Researcher: The target is a DUF1330 domain-containing protein from Pseudomonadota.

Target sequence: MSAFLIANVEVTNPEQYKQYQEFSSIAMKTHNVKVLVRGGETVTLEGNAPLRTVVMEFDTLEQAQAFHDSEEYRRARQAREGAANMTMYVVQGL

Starting antibody Fv, numbered sequentially along each chain: VH: QITLKESGPTLVKPTQTLTLTCTFSGFSLDEELWVASWIRQPPGKALEWLASINFRDGKRNNPSLKSRLTVTKDTSKNQVVLTMTNMDPVDTATYYCARIDQDGPGYFAFDIWGQGTLVTVSS VL: DIQMTQSPSSLSTSVGDRVTITCRASQDINRWLAWYQQKPGKAPKLLIYAAKYLASGVASRFSGSGSGTDFTFTISSLQPEDVATYFCQQSNNFPRTFGQGTKLEIK

The two are predicted to dock like this:
């Protein structure tokens, strides 16, 4: 059973977003995050698909939330402020 | 600084096979989250996307050219290679290689292009 | 295939004028639309991504707008170095397709 952290992203300031990516890559490496989707090619079938999708896999919802709240990822979130419009959530897998 | 450079023959005869090489500098194809593409432009005409290959060897060809196209990579040489069979005079064009940064903001726009190489197909 | 249709095909105007170019997609492409500048004998240069965001190092006189099927590219005040062909490109689906271009000249 897995849980997933999903991010829907629209980058509004590309130079500042690179700073976020430097910190988020450190956080992902530190926590050994399994990344299933990272800006993969998207085809809109219905509605408005997000411009960029990231999907990370964790063993539990609690572990996904703990990653989001980790010190390393908090640094990434601070760097991201104002650089992207982002909807981020965790969801229980089957 | 990332640059792309196309190399290969500038003149081919009809029915011959064209092989073009794109060499990356300032960026290693051992990295992740890149897509390399081949795009051509006949003189005075619109650009046409031909084929792409990504960092995990995922490949896509323009269906209008069907099985004429093969794209491969050699990460040890930092190169991407296009092979196009059964060349015809209508295939005369400038051939570009270009990159997509899958982790960048471009949303599958081509952010870095080579200078291109003109390939003339004549009898 | 998604067809991209640009209007006008050519445009001649004066330095300092506002330039507007349109691009229409044959189906909904959301905001998966880029604009490029291509000068004679040169590779295209990315100007606008996601319909409206400037690529790094691109002058602020360039802008884009739109979503769905109808898109607009604007140069707020034409400069001599802006003489080029401009074209749009969709990345909503495969094959990636380009508009036929708009040739911009100074009269």
């Amino acid at each position: 059973m897995s849980a997933f952290l999903i991010a829907n992203v629209e980058v509004t300031n590309p130079e500042q977003y690179k700073q976020y990516q430097e910190f988020s890559s450190i956080a992902m490496k530190t926590h050994n995050v399994k990344v299933l989707v990272r800006g993969g090619e998207t085809v809109t079938l219905e509605g408005n698909a997000p411009l960029r999708t990231v999907v990370m896999e964790f063993d539990t919802l609690e572990q996904a939330q703990a990653f989001h709240d980790s010190e390393e990822y908090r640094r990434a979130r601070q760097a991201r402020e104002g650089a992207a419009n982002m909807t981020m959530y965790v969801v229980q897998g089957l | 600084q990332i640059t792309l450079k196309e190399s290969g023959p500038t003149l081919v005869k009809p029915t011959q096979t064209l092989t073009l090489t794109c060499t990356f500098s300032g960026f290693s194809l051992d990295e992740e989250l890149w897509v390399a593409s081949w795009i051509r432009q006949p003189p005075g005409k619109a650009l046409e996307w031909l084929a792409s290959i990504n960092f995990r060897d995922g490949k896509r060809n323009n269906p209008s050219l069907k099985s004429r196209l093969t794209v491969t990579k050699d990460t040890s040489k930092n190169q991407v290679v296009l092979t196009m069979t059964n060349m015809d005079p209508v295939d005369t064009a400038t051939y570009y290689c270009a990159r997509i940064d899958q982790d960048g903001p471009g949303y599958f726009a081509f952010d870095i292009w080579g200078q291109g190489t003109l390939v003339t197909v004549s009898s | 295939d998604i067809q991209m249709t640009q209007s006008p095909s050519s445009l001649s105007t004066s330095v300092g004028d506002r330039v507007t170019i349109t691009c229409r997609a044959s189906q909904d492409i959301n905001r998966w639309l880029a604009w490029y500048q291509q000068k004679p004998g040169k590779a295209p240069k990315l100007l606008i991504y996601a319909a409206k965001y400037l690529a790094s190092g691109v002058a602020s006189r360039f802008s884009g707008s739109g979503s769905g099927t109808d898109f607009t590219f604007t140069i707020s005040s034409l400069q001599p170095e802006d003489v080029a062909t401009y074209f749009c490109q969709q990345s909503n689906n495969f094959p990636r397709t380009f508009g036929q271009g708009t040739k911009l000249e100074i009269k």

Modeller: Every structure and binding outcome here comes from prediction, not measurement.

Researcher: The first round is light F94→L in CDR-L3, where phenylalanine grazes target E41. What happens?

Modeller: Predicted binding is essentially unchanged, so the starting design remains the baseline. Leucine makes the same marginal contact.

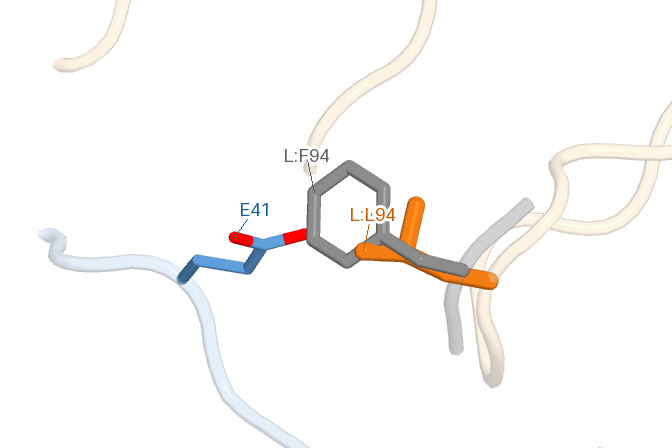
Light F94→L beside target E41, with the old side chain gray, the new one orange and target residues blue. In every panel, a dashed line is a polar contact in that particular model; the text follows the consensus of the predictions, so the two can differ.

Researcher: What about light Y49→D? This framework tyrosine brushes target V11 and P14.

Modeller: It is predicted to impair binding and is dropped. Aspartate makes no lasting contact, and heavy R60 loses its salt bridge to target E41. A small charged residue may suit this nonpolar spot poorly.

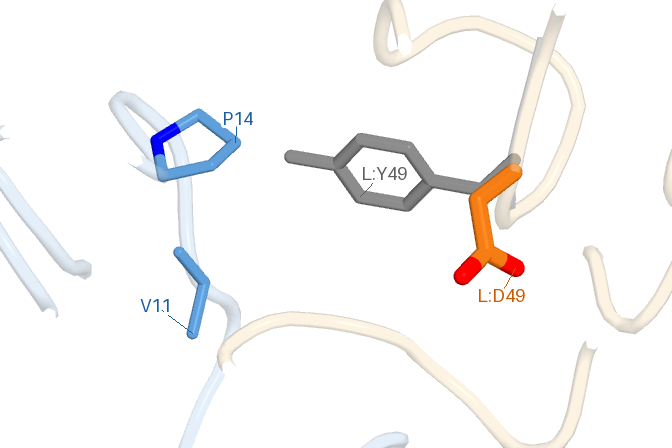
Light Y49→D with target V11 and P14.

Researcher: Next is light A55→Q in CDR-L2, where alanine has no stable target contact.

Modeller: The predicted effect is positive, making this the baseline. Glutamine also stays off the target. Light W32 gains a hydrogen bond to target T44 and packing shifts elsewhere, so the benefit may be indirect.

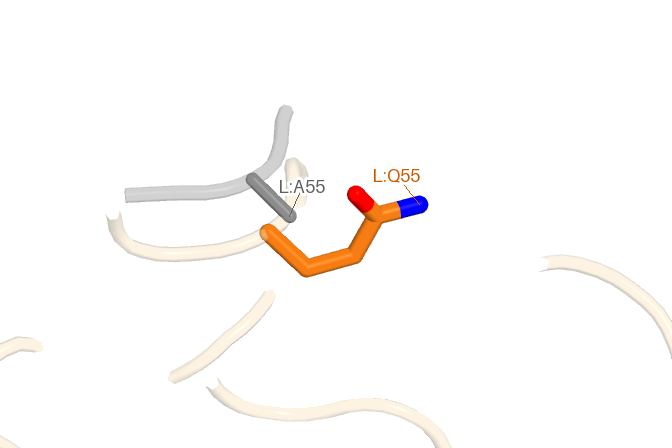
Light A55→Q, with no target residue close enough to draw.

Researcher: And heavy D103→E + P105→Y in CDR-H3? The aspartate forms salt bridges with target R38 and R52 and hydrogen bonds with Q21; the proline rests against target P14.

Modeller: The pair underperforms in silico and is discarded. Both replacements preserve those interactions, so the contacts do not explain the decline.

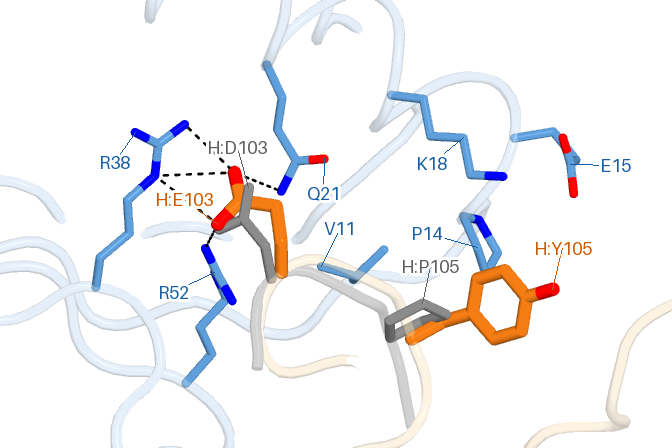
Heavy D103→E + P105→Y with target P14, Q21, R38 and R52.

Researcher: Then comes heavy E32→D + heavy F108→N + light W32→R. The glutamate has no steady contact, the phenylalanine covers target G39, G40 and E41, and the tryptophan lies against target T42 and L51 while hydrogen bonding to T44.

Modeller: This is a better predicted binder, and all three changes enter the baseline. Heavy D32 stays off the target, and heavy N108 packs only against target E41. Light R32 keeps the tryptophan's packing but hydrogen bonds to the backbone of target P50 instead. Polar side chains may suit these loops, though no change can be credited alone.

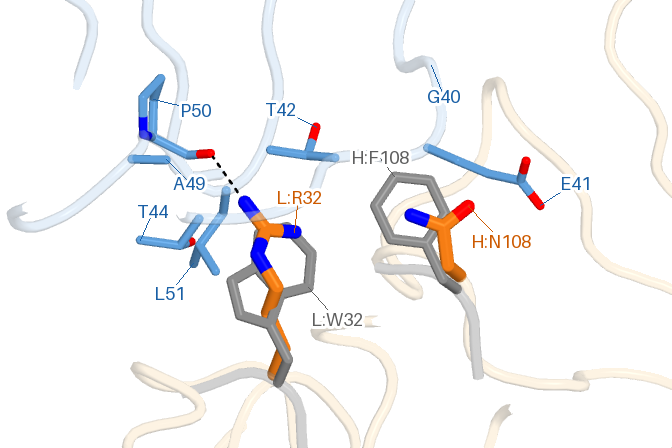
Light W32→R + heavy F108→N with target G40, E41, T42, T44, P50 and L51.

Researcher: How about heavy D103→T + light R32→L + light Y53→E? The aspartate pairs with target R38 and R52, the arginine meets target T42, P50 and L51, and the CDR-L2 tyrosine hydrogen bonds to target E10.

Modeller: The predicted effect is strongly negative, so the baseline stands. Threonine loses the salt bridges, leucine keeps only target L51, and glutamate lets go of target E10. Losing polar interactions across the site probably adds up.

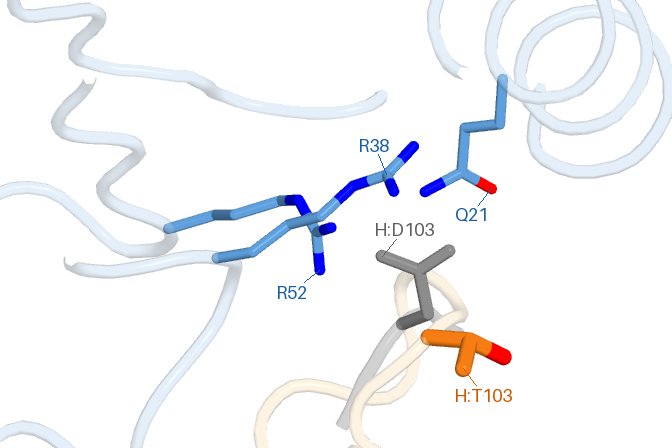
Heavy D103→T with target Q21, R38 and R52.

Researcher: What does heavy G58→Y do? This CDR-H2 glycine has no regular target partner.

Modeller: It is about neutral in silico and is not kept. Tyrosine finds no partner either, which may be why the bulk matters little.

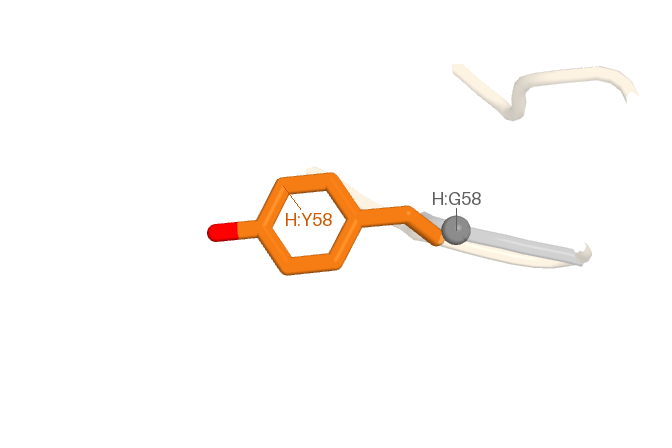
Heavy G58→Y, with no target residue in drawing range.

Researcher: Now take heavy A36→V + G106→Y + N108→I. Only the asparagine has a steady contact, with target E41.

Modeller: The result is a poorer predicted binder, and is set aside. Valine stays off the target and tyrosine reaches target P14, but isoleucine leaves E41. Heavy D103 also loses a hydrogen bond to target Q21. These losses may outweigh the added packing.

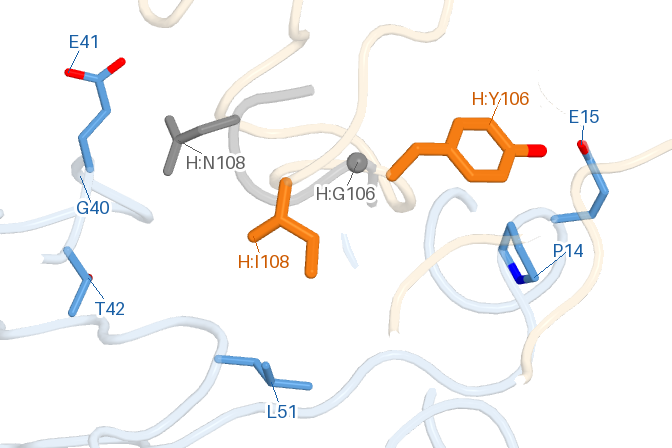
Heavy N108→I + G106→Y with target P14, E41 and L51.

Researcher: And heavy D103→Y + light N30→L + light F94→K? The aspartate bridges target R38 and R52, the asparagine skims the target loop around T44 and N48, and the phenylalanine now leans on target E41.

Modeller: Together they are predicted to impair binding severely, and none is retained. Leucine packs against that loop and lysine forms a salt bridge with target E41. Tyrosine, however, cannot balance the arginines' charge, and heavy Q102 loses its hold on target R38 through G40. Those losses probably dominate.

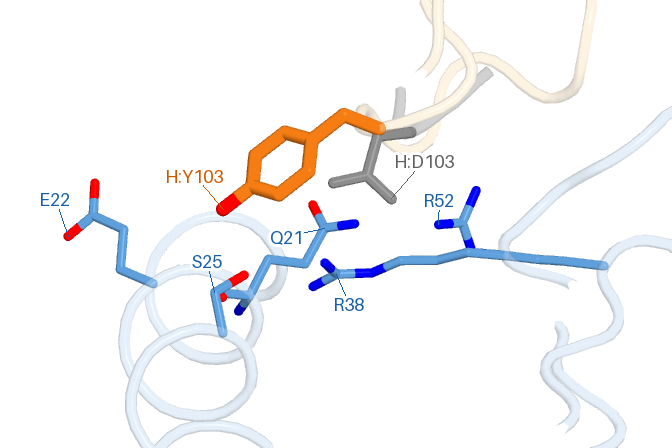
Heavy D103→Y with target Q21, E22, S25, R38 and R52.

Researcher: What about heavy D103→R alone, replacing the partner of target Q21, R38 and R52?

Modeller: It underperforms in silico, so aspartate stays. Of that residue's contacts, only its backbone hydrogen bond to target Q21 survives, and heavy Q102 again loses its grip. This isolated change suggests that the target's arginines favor a negative charge here.

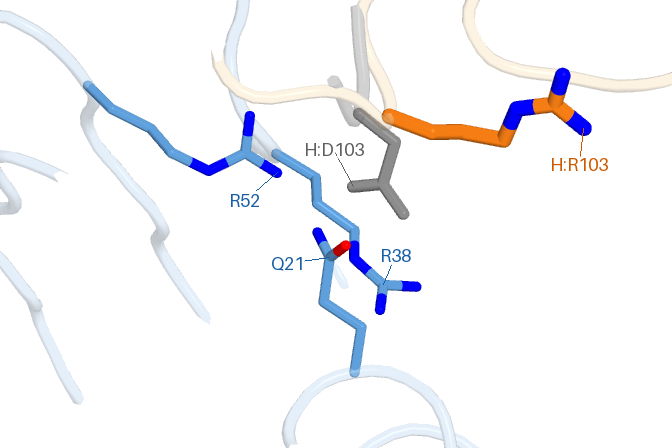
Heavy D103→R with target Q21, R38 and R52.

Researcher: The next round is heavy L33→G + light R31→K. The CDR-H1 leucine rests on target R38; the CDR-L1 arginine forms a salt bridge with target E10 and touches L51.

Modeller: The predicted effect is negative, and both are dropped. Glycine only grazes target R38, and lysine loses the salt bridge despite its charge. Arginine's reach and broad charged tip may matter, but so may the missing leucine.

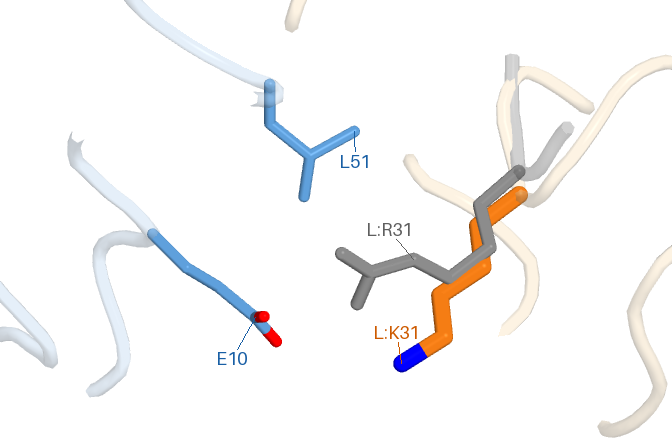
Light R31→K with target E10 and L51.

Researcher: How does heavy N108→H + light R32→N fare? The old residues touch target E41 and target T42, P50 and L51, respectively.

Modeller: It is a poorer predicted binder, leaving the baseline in place. Histidine adds hydrogen bonds to the backbone of target G39 and G40, but light N32 hardly reaches the target, and light R96 loses its salt bridge to target E41. The new bonds apparently do not compensate.

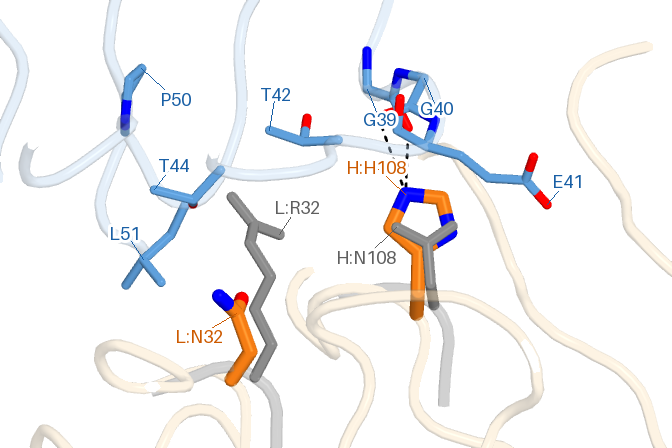
Heavy N108→H + light R32→N with target G39, G40, E41, T42, P50 and L51.

Researcher: And heavy N108→I by itself, where asparagine sits against target E41?

Modeller: This is predicted to impair binding, so asparagine remains. Isoleucine holds no stable contact; its branched, nonpolar side chain seems ill suited to this stretch of loop.

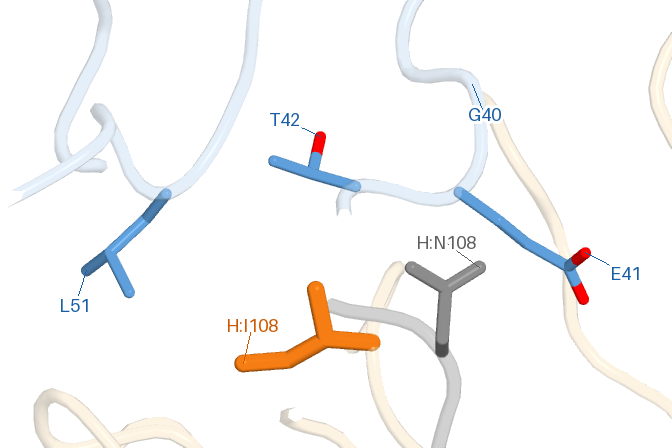
Heavy N108→I with target G40, E41, T42 and L51.

Researcher: Consider heavy G106→T + light S91→L. The glycine has no steady contact, and the CDR-L3 serine brushes target T42.

Modeller: The pair outperforms the baseline in silico and replaces it. Neither residue gains a contact, but heavy N108 and light N92 now hydrogen bond to the backbone of target G39 and T44, respectively. The changes may help position the binder's loops.

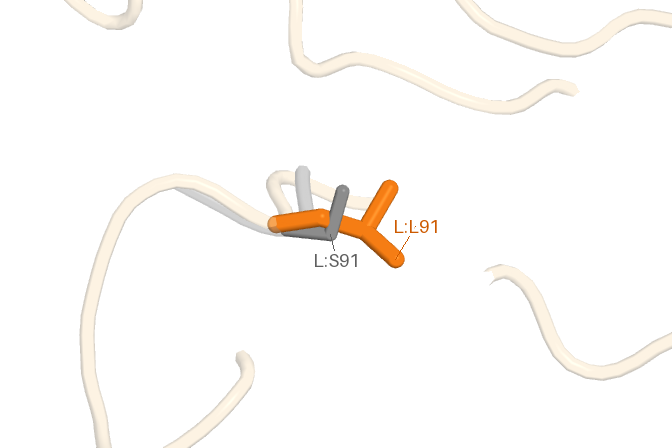
Light S91→L, with no target residue near enough to show.

Researcher: What follows from heavy L33→E + light Y53→E? The leucine touches target R38, and the tyrosine packs against and hydrogen bonds to target E10.

Modeller: The predicted effect is negative, and neither is kept. Heavy E33 touches target R38 without forming a salt bridge, while light E53 puts a negative charge beside target E10. Repulsion is a likely contributor.

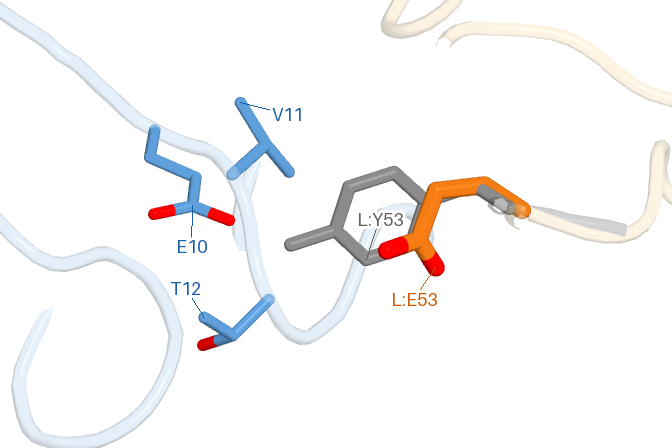
Light Y53→E with target E10, V11 and T12.

Researcher: Next is light R32→Y + Y53→H + F94→R. The arginine touches target T42 and bonds to the backbone of P50 and L51; the other two meet target E10 and E41, respectively.

Modeller: It underperforms in silico and is discarded. Light Y32 hydrogen bonds to target T44 and P50 but not L51, and light H53 keeps the bond to target E10 without the packing. Light R94 gains a salt bridge to target E41 as heavy R60 loses its own, so that gain may be merely an exchange.

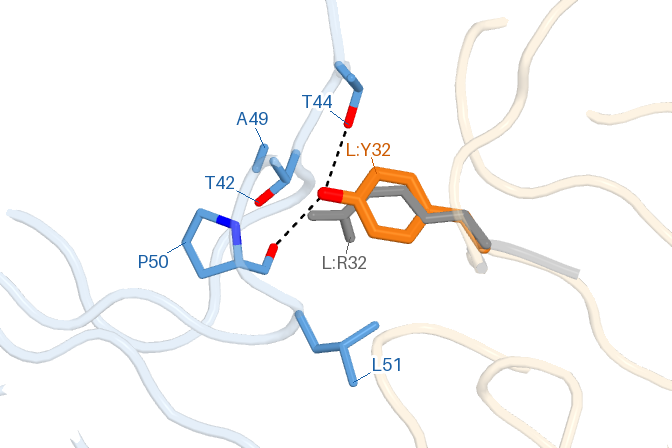
Light R32→Y with target T42, T44, P50 and L51.

Researcher: And light N30→I + R31→K + K52→S? The asparagine hydrogen bonds to target N48, the arginine engages target E10 and L51, and the lysine skims E10.

Modeller: This makes a poorer predicted binder, so the baseline holds. Isoleucine trades the hydrogen bond for packing against target T44, and the other two lose touch. Lysine again fails to reproduce the salt bridge to target E10, which plausibly contributes.

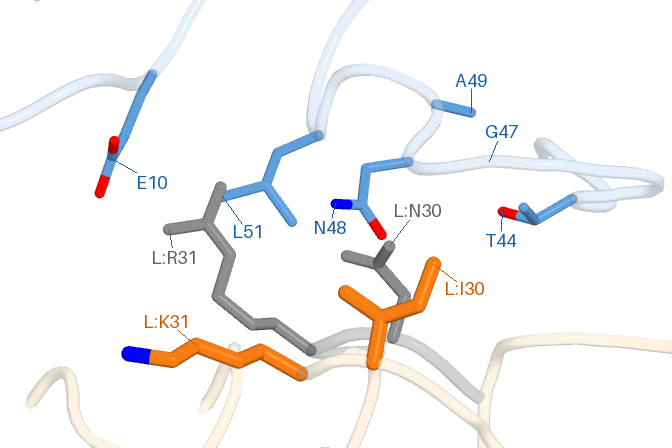
Light N30→I + R31→K with target E10, T44, N48 and L51.

Researcher: Which design is best overall?

Modeller: The one carrying heavy E32→D + G106→T + F108→N and light W32→R + A55→Q + S91→L. It is a far better predicted binder than the start, with a confidently modelled interface.

Final sequence: VH: QITLKESGPTLVKPTQTLTLTCTFSGFSLDEDLWVASWIRQPPGKALEWLASINFRDGKRNNPSLKSRLTVTKDTSKNQVVLTMTNMDPVDTATYYCARIDQDGPTYNAFDIWGQGTLVTVSS VL: DIQMTQSPSSLSTSVGDRVTITCRASQDINRRLAWYQQKPGKAPKLLIYAAKYLQSGVASRFSGSGSGTDFTFTISSLQPEDVATYFCQQLNNFPRTFGQGTKLEIK

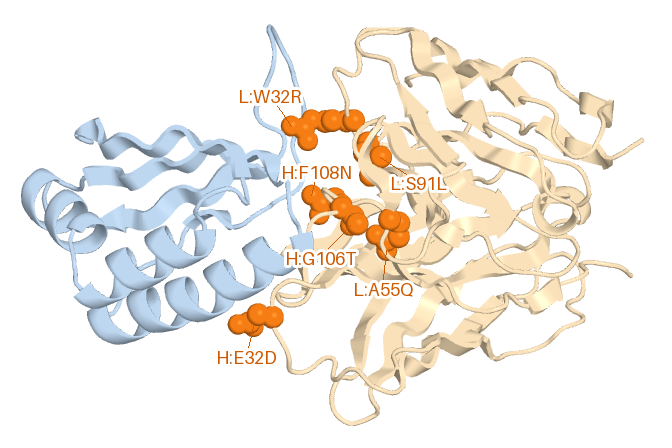
The final complex, with the target pale blue, the binder pale orange and side chains that differ from the start as orange spheres.

Researcher: What does this target want from a binder?

Modeller: The predictions favor aspartate at heavy 103, facing target R38, R52 and Q21, with heavy L33 against R38. They favor light R31 and Y53 around target E10, heavy R60 and a small polar heavy N108 at target E41, and the long light R32 reaching the backbone of target P50 and L51. Heavy P105 and Y107 supply ring packing against target P14 and L51. Light Q55 and the pairing of heavy T106 with light L91 appear to help indirectly.

Many of these preferences rest on combined changes. Within that limit, the predictions argue against replacing heavy D103, shortening light R31 or R32, putting acids at light 49 or 53, and placing isoleucine at heavy 108.